# Tuning a nanobody against a Rap1a-domain protein

The target is a Rap1a immunity protein domain-containing protein. The site of interest is mostly helical, with adjoining loops, and mixes aromatic and aliphatic side chains with polar and charged ones.

Target sequence: MRAWTILASLLLTTAPTIAASPTAAQKTEFHTVCMGIADNETLCSCKADAAMTLIDESFMAMVIGAMKGASVPKETYVAYNTYVAKSNQICKPDY

The binder is a 124-residue nanobody that starts as: QVQLQESGGGLVQPGGSLRLSCAASGFTFSNYAMSWVRQAPGEGREWVSDITNRGRITFYADSVKGRFTIARDNVKNTLYLLMDSLKSDDTAVYYCARGDELFPAGPVDLADHWGQGTQVTVSS

This is the structural model for those sequences.
């Protein structure tokens, strides 16, 4: 009895990476920073919830940084403006 | 009606100082982040500085950092830009702009209302 070994070359295509959702820690930090700026629990809870659905983890880090005074990278300006506009549509400021 | 009125511009020599003011009316000033934006002749608008609604956090373009100071008075509904060590490159029309309640406008141009501007000219 001869054992035959079939060497099949497996070319595994890597699945596209799915952008990670923001973490619970990021949601909490977003809320804390928002409260320091606006002092408005209704607004800050809504904005934090909206961020969890609108943007990914890496973009959330940039947004939290911007709220604290960091520069927004030029390459992200369109996405940042889009996020802010959508966030305001969901969580209309109380005027 | 939202109204923003800039003042305090003028002609100044290099190294000089100016204080710009912006009187706000027709909205709850203390609910909004505010910005200074400038436009040099033949150029697009350039973001200069932001201040948060309560004035706790300030932001500056690299080109003005350390020379300009943004401030606000929420009792008088007035935004300020103190400009020191002025250079010829600071020559522009300076606009007061209303930003977002939460997010600073920054270089991303989130402003929804603008004043008519005040001219600053820095020349020897």
């Amino acid at each position: 009895m001869r054992a035959w070994t079939i060497l099949a070359s497996l070319l595994l295509t890597t699945a596209p990476t799915i952008a990670a959702s923001p973490t619970a820690a990021q949601k909490t930090e977003f809320h804390t920073v928002c409260m320091g700026i606006a002092d408005n629990e209704t607004l800050c809870s809504c904005k934090a919830d909206a961020a969890m659905t609108l943007i990914d983890e890496s973009f959330m880090a940039m947004v939290i940084g911007a709220m604290k005074g960091a520069s927004v990278p030029k390459e992200t300006y369109v996405a940042y403006n889009t996020y802010v506009a959508k966030s305001n549509q969901i969580c209309k400021p109380d005027y | 009606q939202v109204q923003l009125q800039e003042s305090g511009g003028g002609l100044v020599q290099p190294g000089g100082s100016l204080r710009l003011s912006c009187a706000a009316s027709g909205f709850t000033f203390s609910n909004y982040a505010m910005s200074w934006v400038r436009q040099a002749p033949g150029e697009g608008r350039e973001w200069v500085s932001d201040i948060t609604n309560r004035g706790r956090i300030t932001f500056y373009a690299d080109s003005v950092k350390g020379r300009f100071t943004i401030a606000r008075d929420n009792v008088k509904n007035t935004l300020y830009l103190l400009m020191d060590s002025l250079k010829s490159d600071d020559t522009a029309v300076y606009y007061c702009a209303r930003g977002d309640e939460l997010f600073p406008a920054g270089p991303v141009d989130l402003a929804d209302h603008w004043g008519q501007g005040t001219q600053v000219t820095v020349s020897s």

Residues are numbered sequentially along each chain, with no antibody numbering scheme. All structures and outcomes here are computed predictions; none comes from an experiment. Each candidate is built on, and compared with, the best design so far, called the baseline. The starting design has no reliably modelled position on the target, so its contacts cannot be assigned.

## 1. What does I57R/L110F do?

Binder I57, in the CDR2 loop, takes a positive charge, while L110, in CDR3, becomes aromatic.

Result: The pair is predicted to impair binding. No dependable pose emerges to explain why.

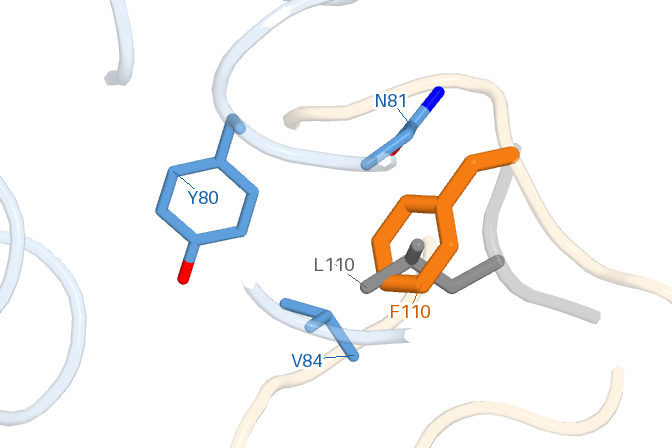
L110F beside target Y80, N81 and V84, with the old side chain gray, the new one orange and target residues blue. Dashes in these pictures mark polar contacts in a single prediction; the text follows the consensus of the predictions, so the two can differ.

## 2. How does E101P/D112Y fare?

Two acidic CDR3 residues give way to a rigid proline and a bulky tyrosine.

Result: This candidate scores below the baseline. Its placement is uncertain, leaving the cause open.

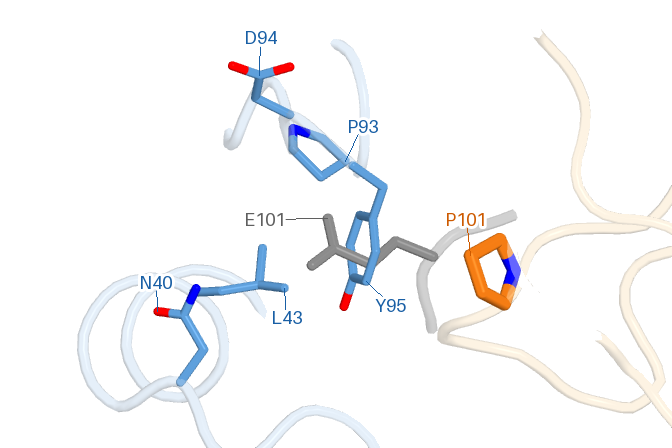
E101P with target N40, L43, P93, D94 and Y95.

## 3. What comes of R56K/F103G?

Binder position 56 keeps its positive charge, while 103 trades its ring for flexible glycine.

Result: The mutations are expected to reduce affinity. Losing a hydrophobic side chain may matter, but there are no trustworthy contacts to check.

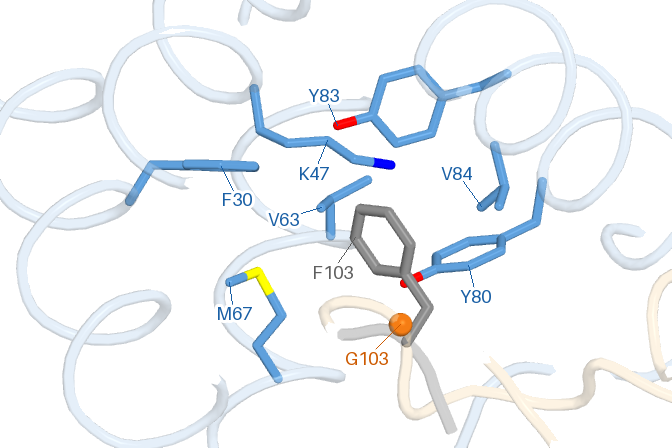
F103G with target F30, K47, V63, M67, Y80, Y83 and V84.

## 4. What about R54E/L102Y?

One mutation reverses a CDR2 charge, and the other replaces a CDR3 leucine with tyrosine.

Result: It comes out behind in the prediction, with no settled interface to interpret.

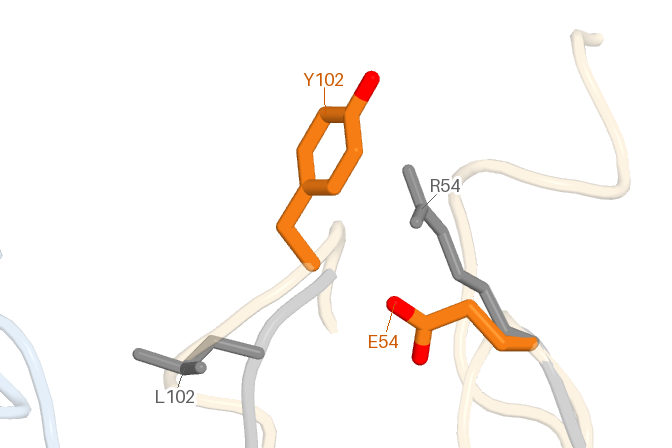
An overlay of R54E/L102Y, with no target residue close enough to draw.

## 5. Does L102Q/F103I change the picture?

In CDR3, a leucine turns polar and its aromatic neighbor becomes branched and aliphatic.

Result: The combination is predicted to be damaging. Where this nanobody sits is again unresolved.

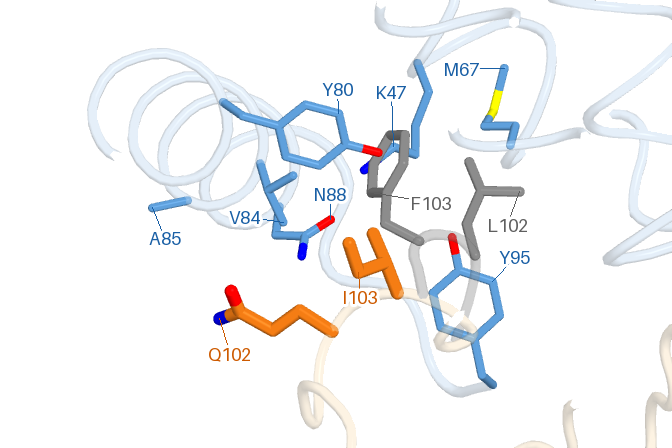
L102Q/F103I with target K47, M67, Y80, V84, A85, N88 and Y95.

## 6. Where does I57W/P104F land?

Large aromatic side chains enter both CDR2 and CDR3, the latter in place of a proline.

Result: It scores below the baseline, and the modelled complex is too uncertain to supply a reason.

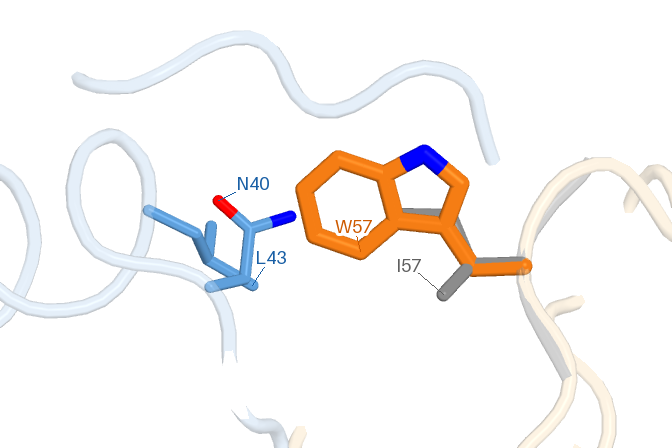
An overlay of I57W with target N40 and L43.

## 7. What is the effect of E101M/L110Y?

CDR3 exchanges an acid for methionine and a leucine for tyrosine.

Result: These changes are expected to reduce affinity. No firm pose appears, and the starting design remains the baseline.

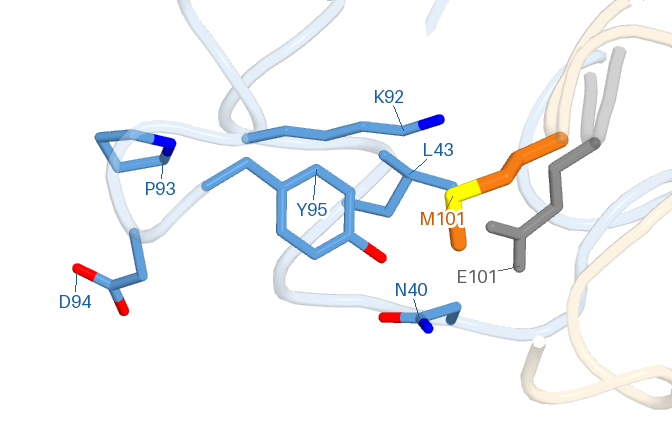
E101M with target N40, L43, K92, P93, D94 and Y95.

## 8. How does F103Y/P107N fare?

Binder F103 gains a hydroxyl, and P107 becomes a more flexible, polar asparagine.

Result: The pair is predicted to improve binding and becomes the baseline. The nanobody now has a well-defined pose. Its Y103 nestles among target K47, M67, Y83, V84 and S87, hydrogen bonding to Y83 and S87, while its N107 rests against target Y77. The hydrogen bonds, a freer backbone or both could be responsible.

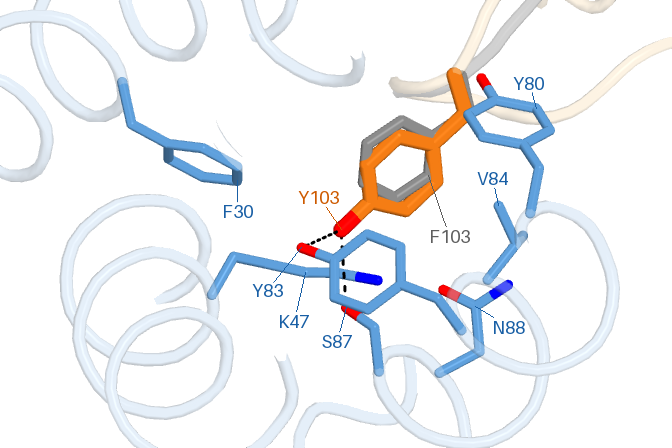
F103Y with target F30, K47, Y80, Y83, V84, S87 and N88.

## 9. What does L102K/P104V do?

Binder L102, which touches target C34, I37, K47 and M67, becomes lysine. Binder P104, whose backbone hydrogen bonds to target Y80, becomes valine.

Result: This candidate comes out far behind in the prediction and loses its defined pose. Lysine probably suits a largely hydrophobic patch beside target K47 poorly, and removing proline may loosen the loop.

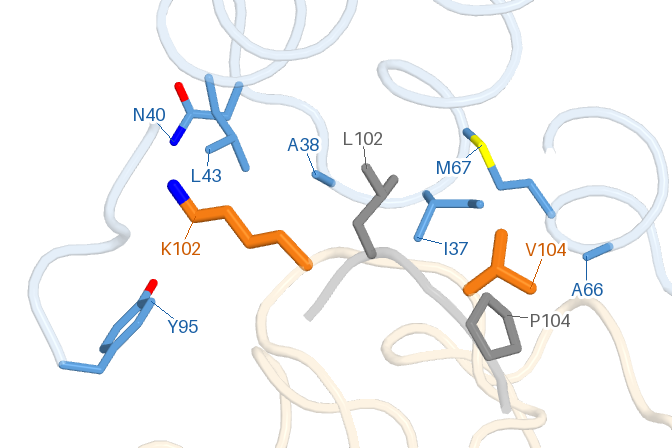
An overlay of L102K/P104V with target I37, A38, N40, L43, A66, M67 and Y95.

## 10. What comes of D100S/L110T?

Binder D100 hydrogen bonds to target N88, and binder L110 lies against target Y80, N81 and V84. Both become small hydroxyl-bearing residues.

Result: The mutations are predicted to impair binding severely, and the placement becomes unreliable. Serine may fall short of N88, while threonine would cover less of the helix.

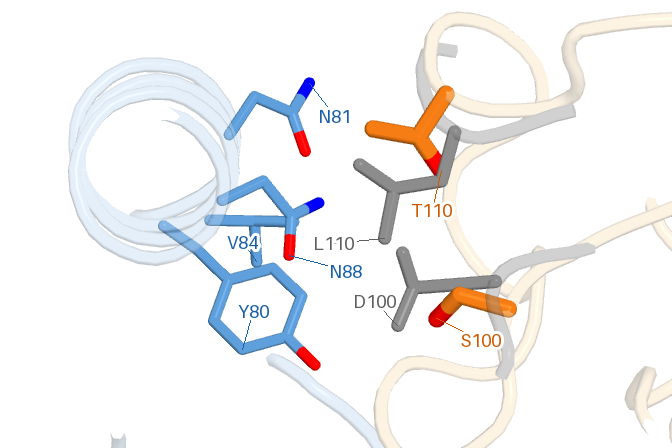
An overlay of D100S/L110T with target Y80, N81, V84 and N88.

## 11. Where does R54G/R56Y land?

Glycine and tyrosine replace two CDR2 arginines that hydrogen bond to the backbone of target G36. Binder R54 also lies against target D39, forming a salt bridge.

Result: It scores far below the baseline, with no clear pose. Losing those polar links plausibly unmoors CDR2, though the two mutations cannot be separated.

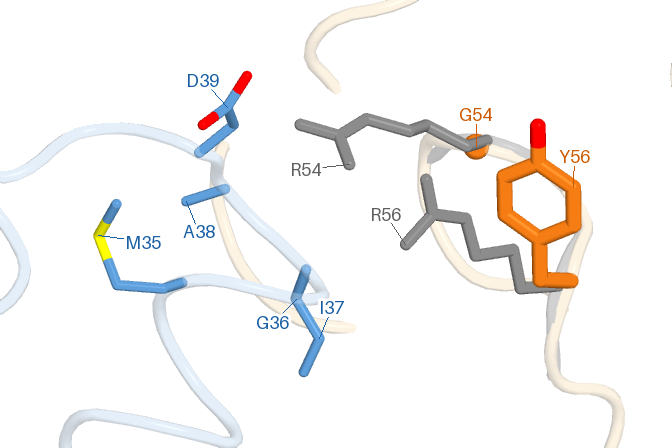
An overlay of R54G/R56Y with target M35, G36, I37, A38 and D39.

## 12. What about D100N/Y103F?

Binder D100, the partner of target N88, loses its charge. Binder Y103 sheds the hydroxyl that bonds to target Y83 and S87.

Result: The pair is predicted to be highly damaging, and its contacts cannot be trusted. Asparagine may be a poorer hydrogen bond acceptor for N88, or the hydroxyl may matter in this baseline.

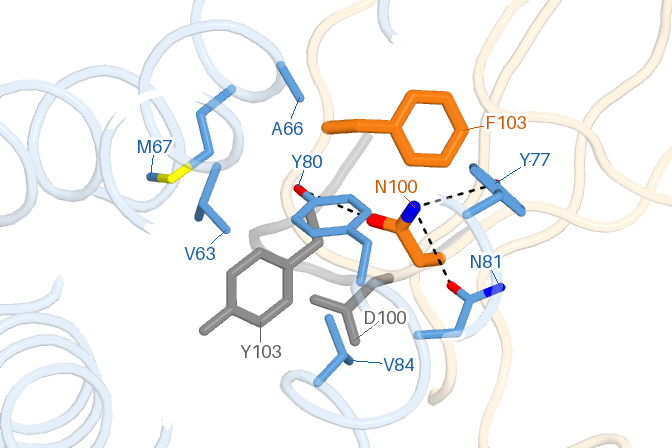
D100N/Y103F with target V63, A66, M67, Y77, Y80, N81 and V84.

## 13. What is the effect of D100S/N107P?

Serine shortens the binder side chain that reaches target N88, and proline returns at binder position 107, next to target Y77.

Result: This is expected to reduce affinity sharply, and the pose is uncertain again. All three candidates that replace D100 fall far behind, suggesting that the aspartate matters, although each carries a second mutation.

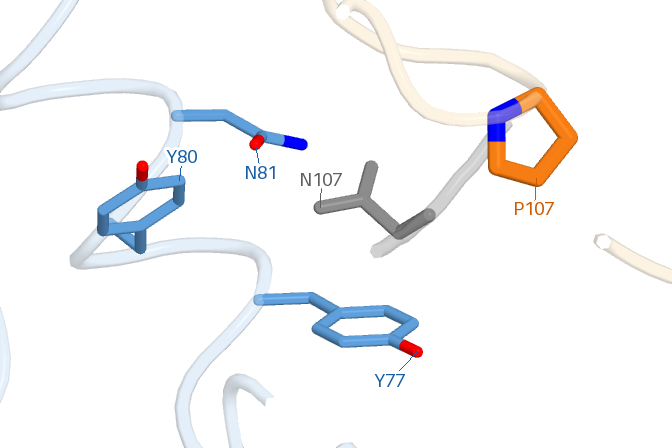
An overlay of N107P with target Y77, Y80 and N81.

## 14. What does I57T/G106L do?

Binder I57, which leans on target K68, becomes threonine. Binder G106, whose backbone hydrogen bonds to target Y77, becomes leucine.

Result: The candidate comes out far ahead in the prediction and is the new baseline. Binder L106 keeps the backbone bond and adds packing against target V72 and Y80. Binder T57 only grazes target K68 and G69, and binder Y32 loses contact with target Y95. Leucine covering a hydrophobic patch is a plausible explanation, but neither mutation is tested alone.

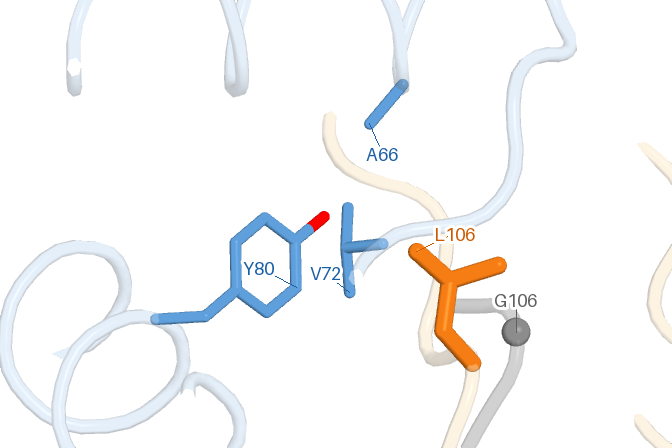
G106L with target A66, V72 and Y80.

## 15. How does E101W/N107Q fare?

Binder E101, touching target P93, becomes tryptophan. Binder N107, which now contacts target Y77 and hydrogen bonds to N81, grows by one carbon.

Result: The changes are predicted to impair binding greatly, leaving no dependable pose. Tryptophan may be too bulky beside the target loop, or glutamine may overshoot N81.

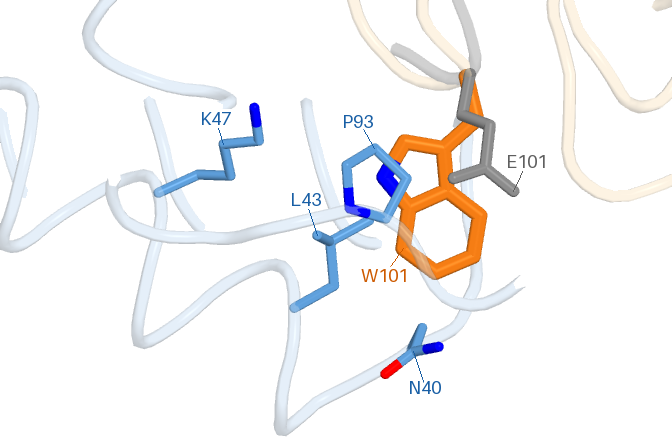
E101W with target N40, L43, K47 and P93.

## 16. What comes of F59V/Y103F?

Binder F59, resting on target G69, shrinks to valine. Binder Y103 becomes phenylalanine; at present it touches target F30, K47, V63, M67 and V84, and both contacts and hydrogen bonds to Y83 and S87.

Result: The pair is expected to enhance affinity and is carried forward. Binder V59 touches target G69 and S71. Binder F103 loses the hydrogen bonds but stays against target F30, V63, M67, Y83 and V84.

CDR2 also readjusts. Binder T52 meets target I37, binder R56 meets target G36, and binder T57 hydrogen bonds to the target's M67 backbone, while binder N53 loses its bond to the I37 backbone. The hydroxyl at 103 thus looks dispensable here. Candidate 12's different outcome may reflect D100N or its earlier baseline.

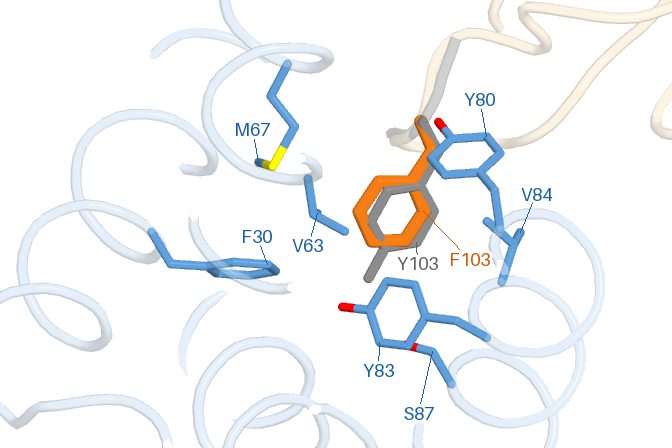
Y103F with target F30, V63, M67, Y80, Y83, V84 and S87.

## 17. Where does Y32D/L106I land?

Binder Y32 in CDR1, once more touching target Y95, becomes aspartate. Binder L106, set against target V72 and Y80 with a backbone bond to Y77, becomes isoleucine.

Result: It scores far below the baseline and cannot be placed reliably. The lost aromatic contact, or branching closer to the backbone at 106, may be the cause.

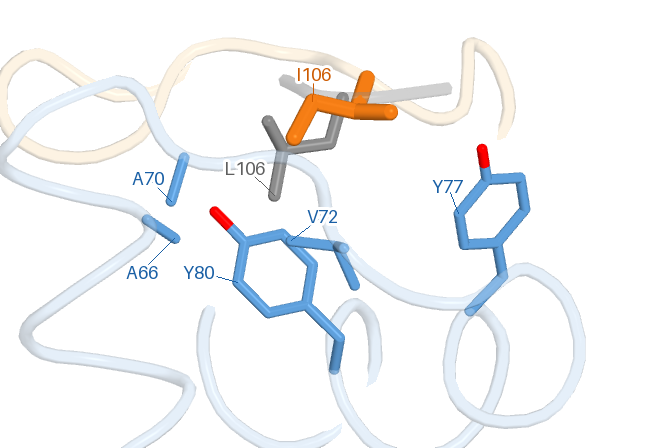
L106I with target A66, A70, V72, Y77 and Y80.

## The resulting design

Candidate 16 is the best overall. It differs from the start by I57T/F59V/G106L/P107N, comes out far ahead of it in the prediction, and has a confidently modelled interface.

Final sequence: QVQLQESGGGLVQPGGSLRLSCAASGFTFSNYAMSWVRQAPGEGREWVSDITNRGRTTVYADSVKGRFTIARDNVKNTLYLLMDSLKSDDTAVYYCARGDELFPALNVDLADHWGQGTQVTVSS

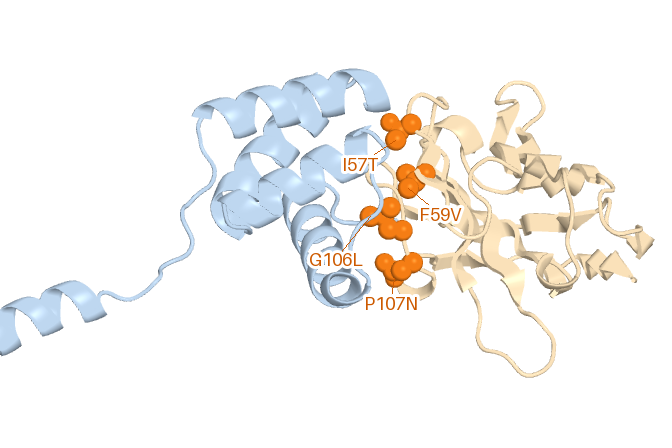
The whole final complex, with the target pale blue, the binder pale orange and side chains that differ from the start as orange spheres.

## What this target wants from a binder

The predictions favor a hydrophobic CDR3 spread across the target's helices. Binder L102 covers target C34, I37 and M67, an aromatic ring at 103 sits among target F30, V63, M67, Y83 and V84, and binder L106 and L110 both meet target Y80.

Polar links surround this core. The favored binder pairs D100 with target N88, N107 with target N81, and E101 with target K92 in a salt bridge. Its backbone at P104 and L106 bonds to target Y80 and Y77, respectively. In CDR2, R54 and T57 hydrogen bond to the target backbone, R56 touches target G36, and compact V59 fits against a target loop. Binder Y32 adds aromatic contact with target Y95.

The predictions disfavor candidates that replace binder D100, L102, P104 or L110, remove the ring at 32 or 103, or give up E101 or the CDR2 arginines. Even conservative swaps such as L106I and N107Q appear in large predicted losses. Because every candidate changes two residues, each of these single-position preferences remains an inference.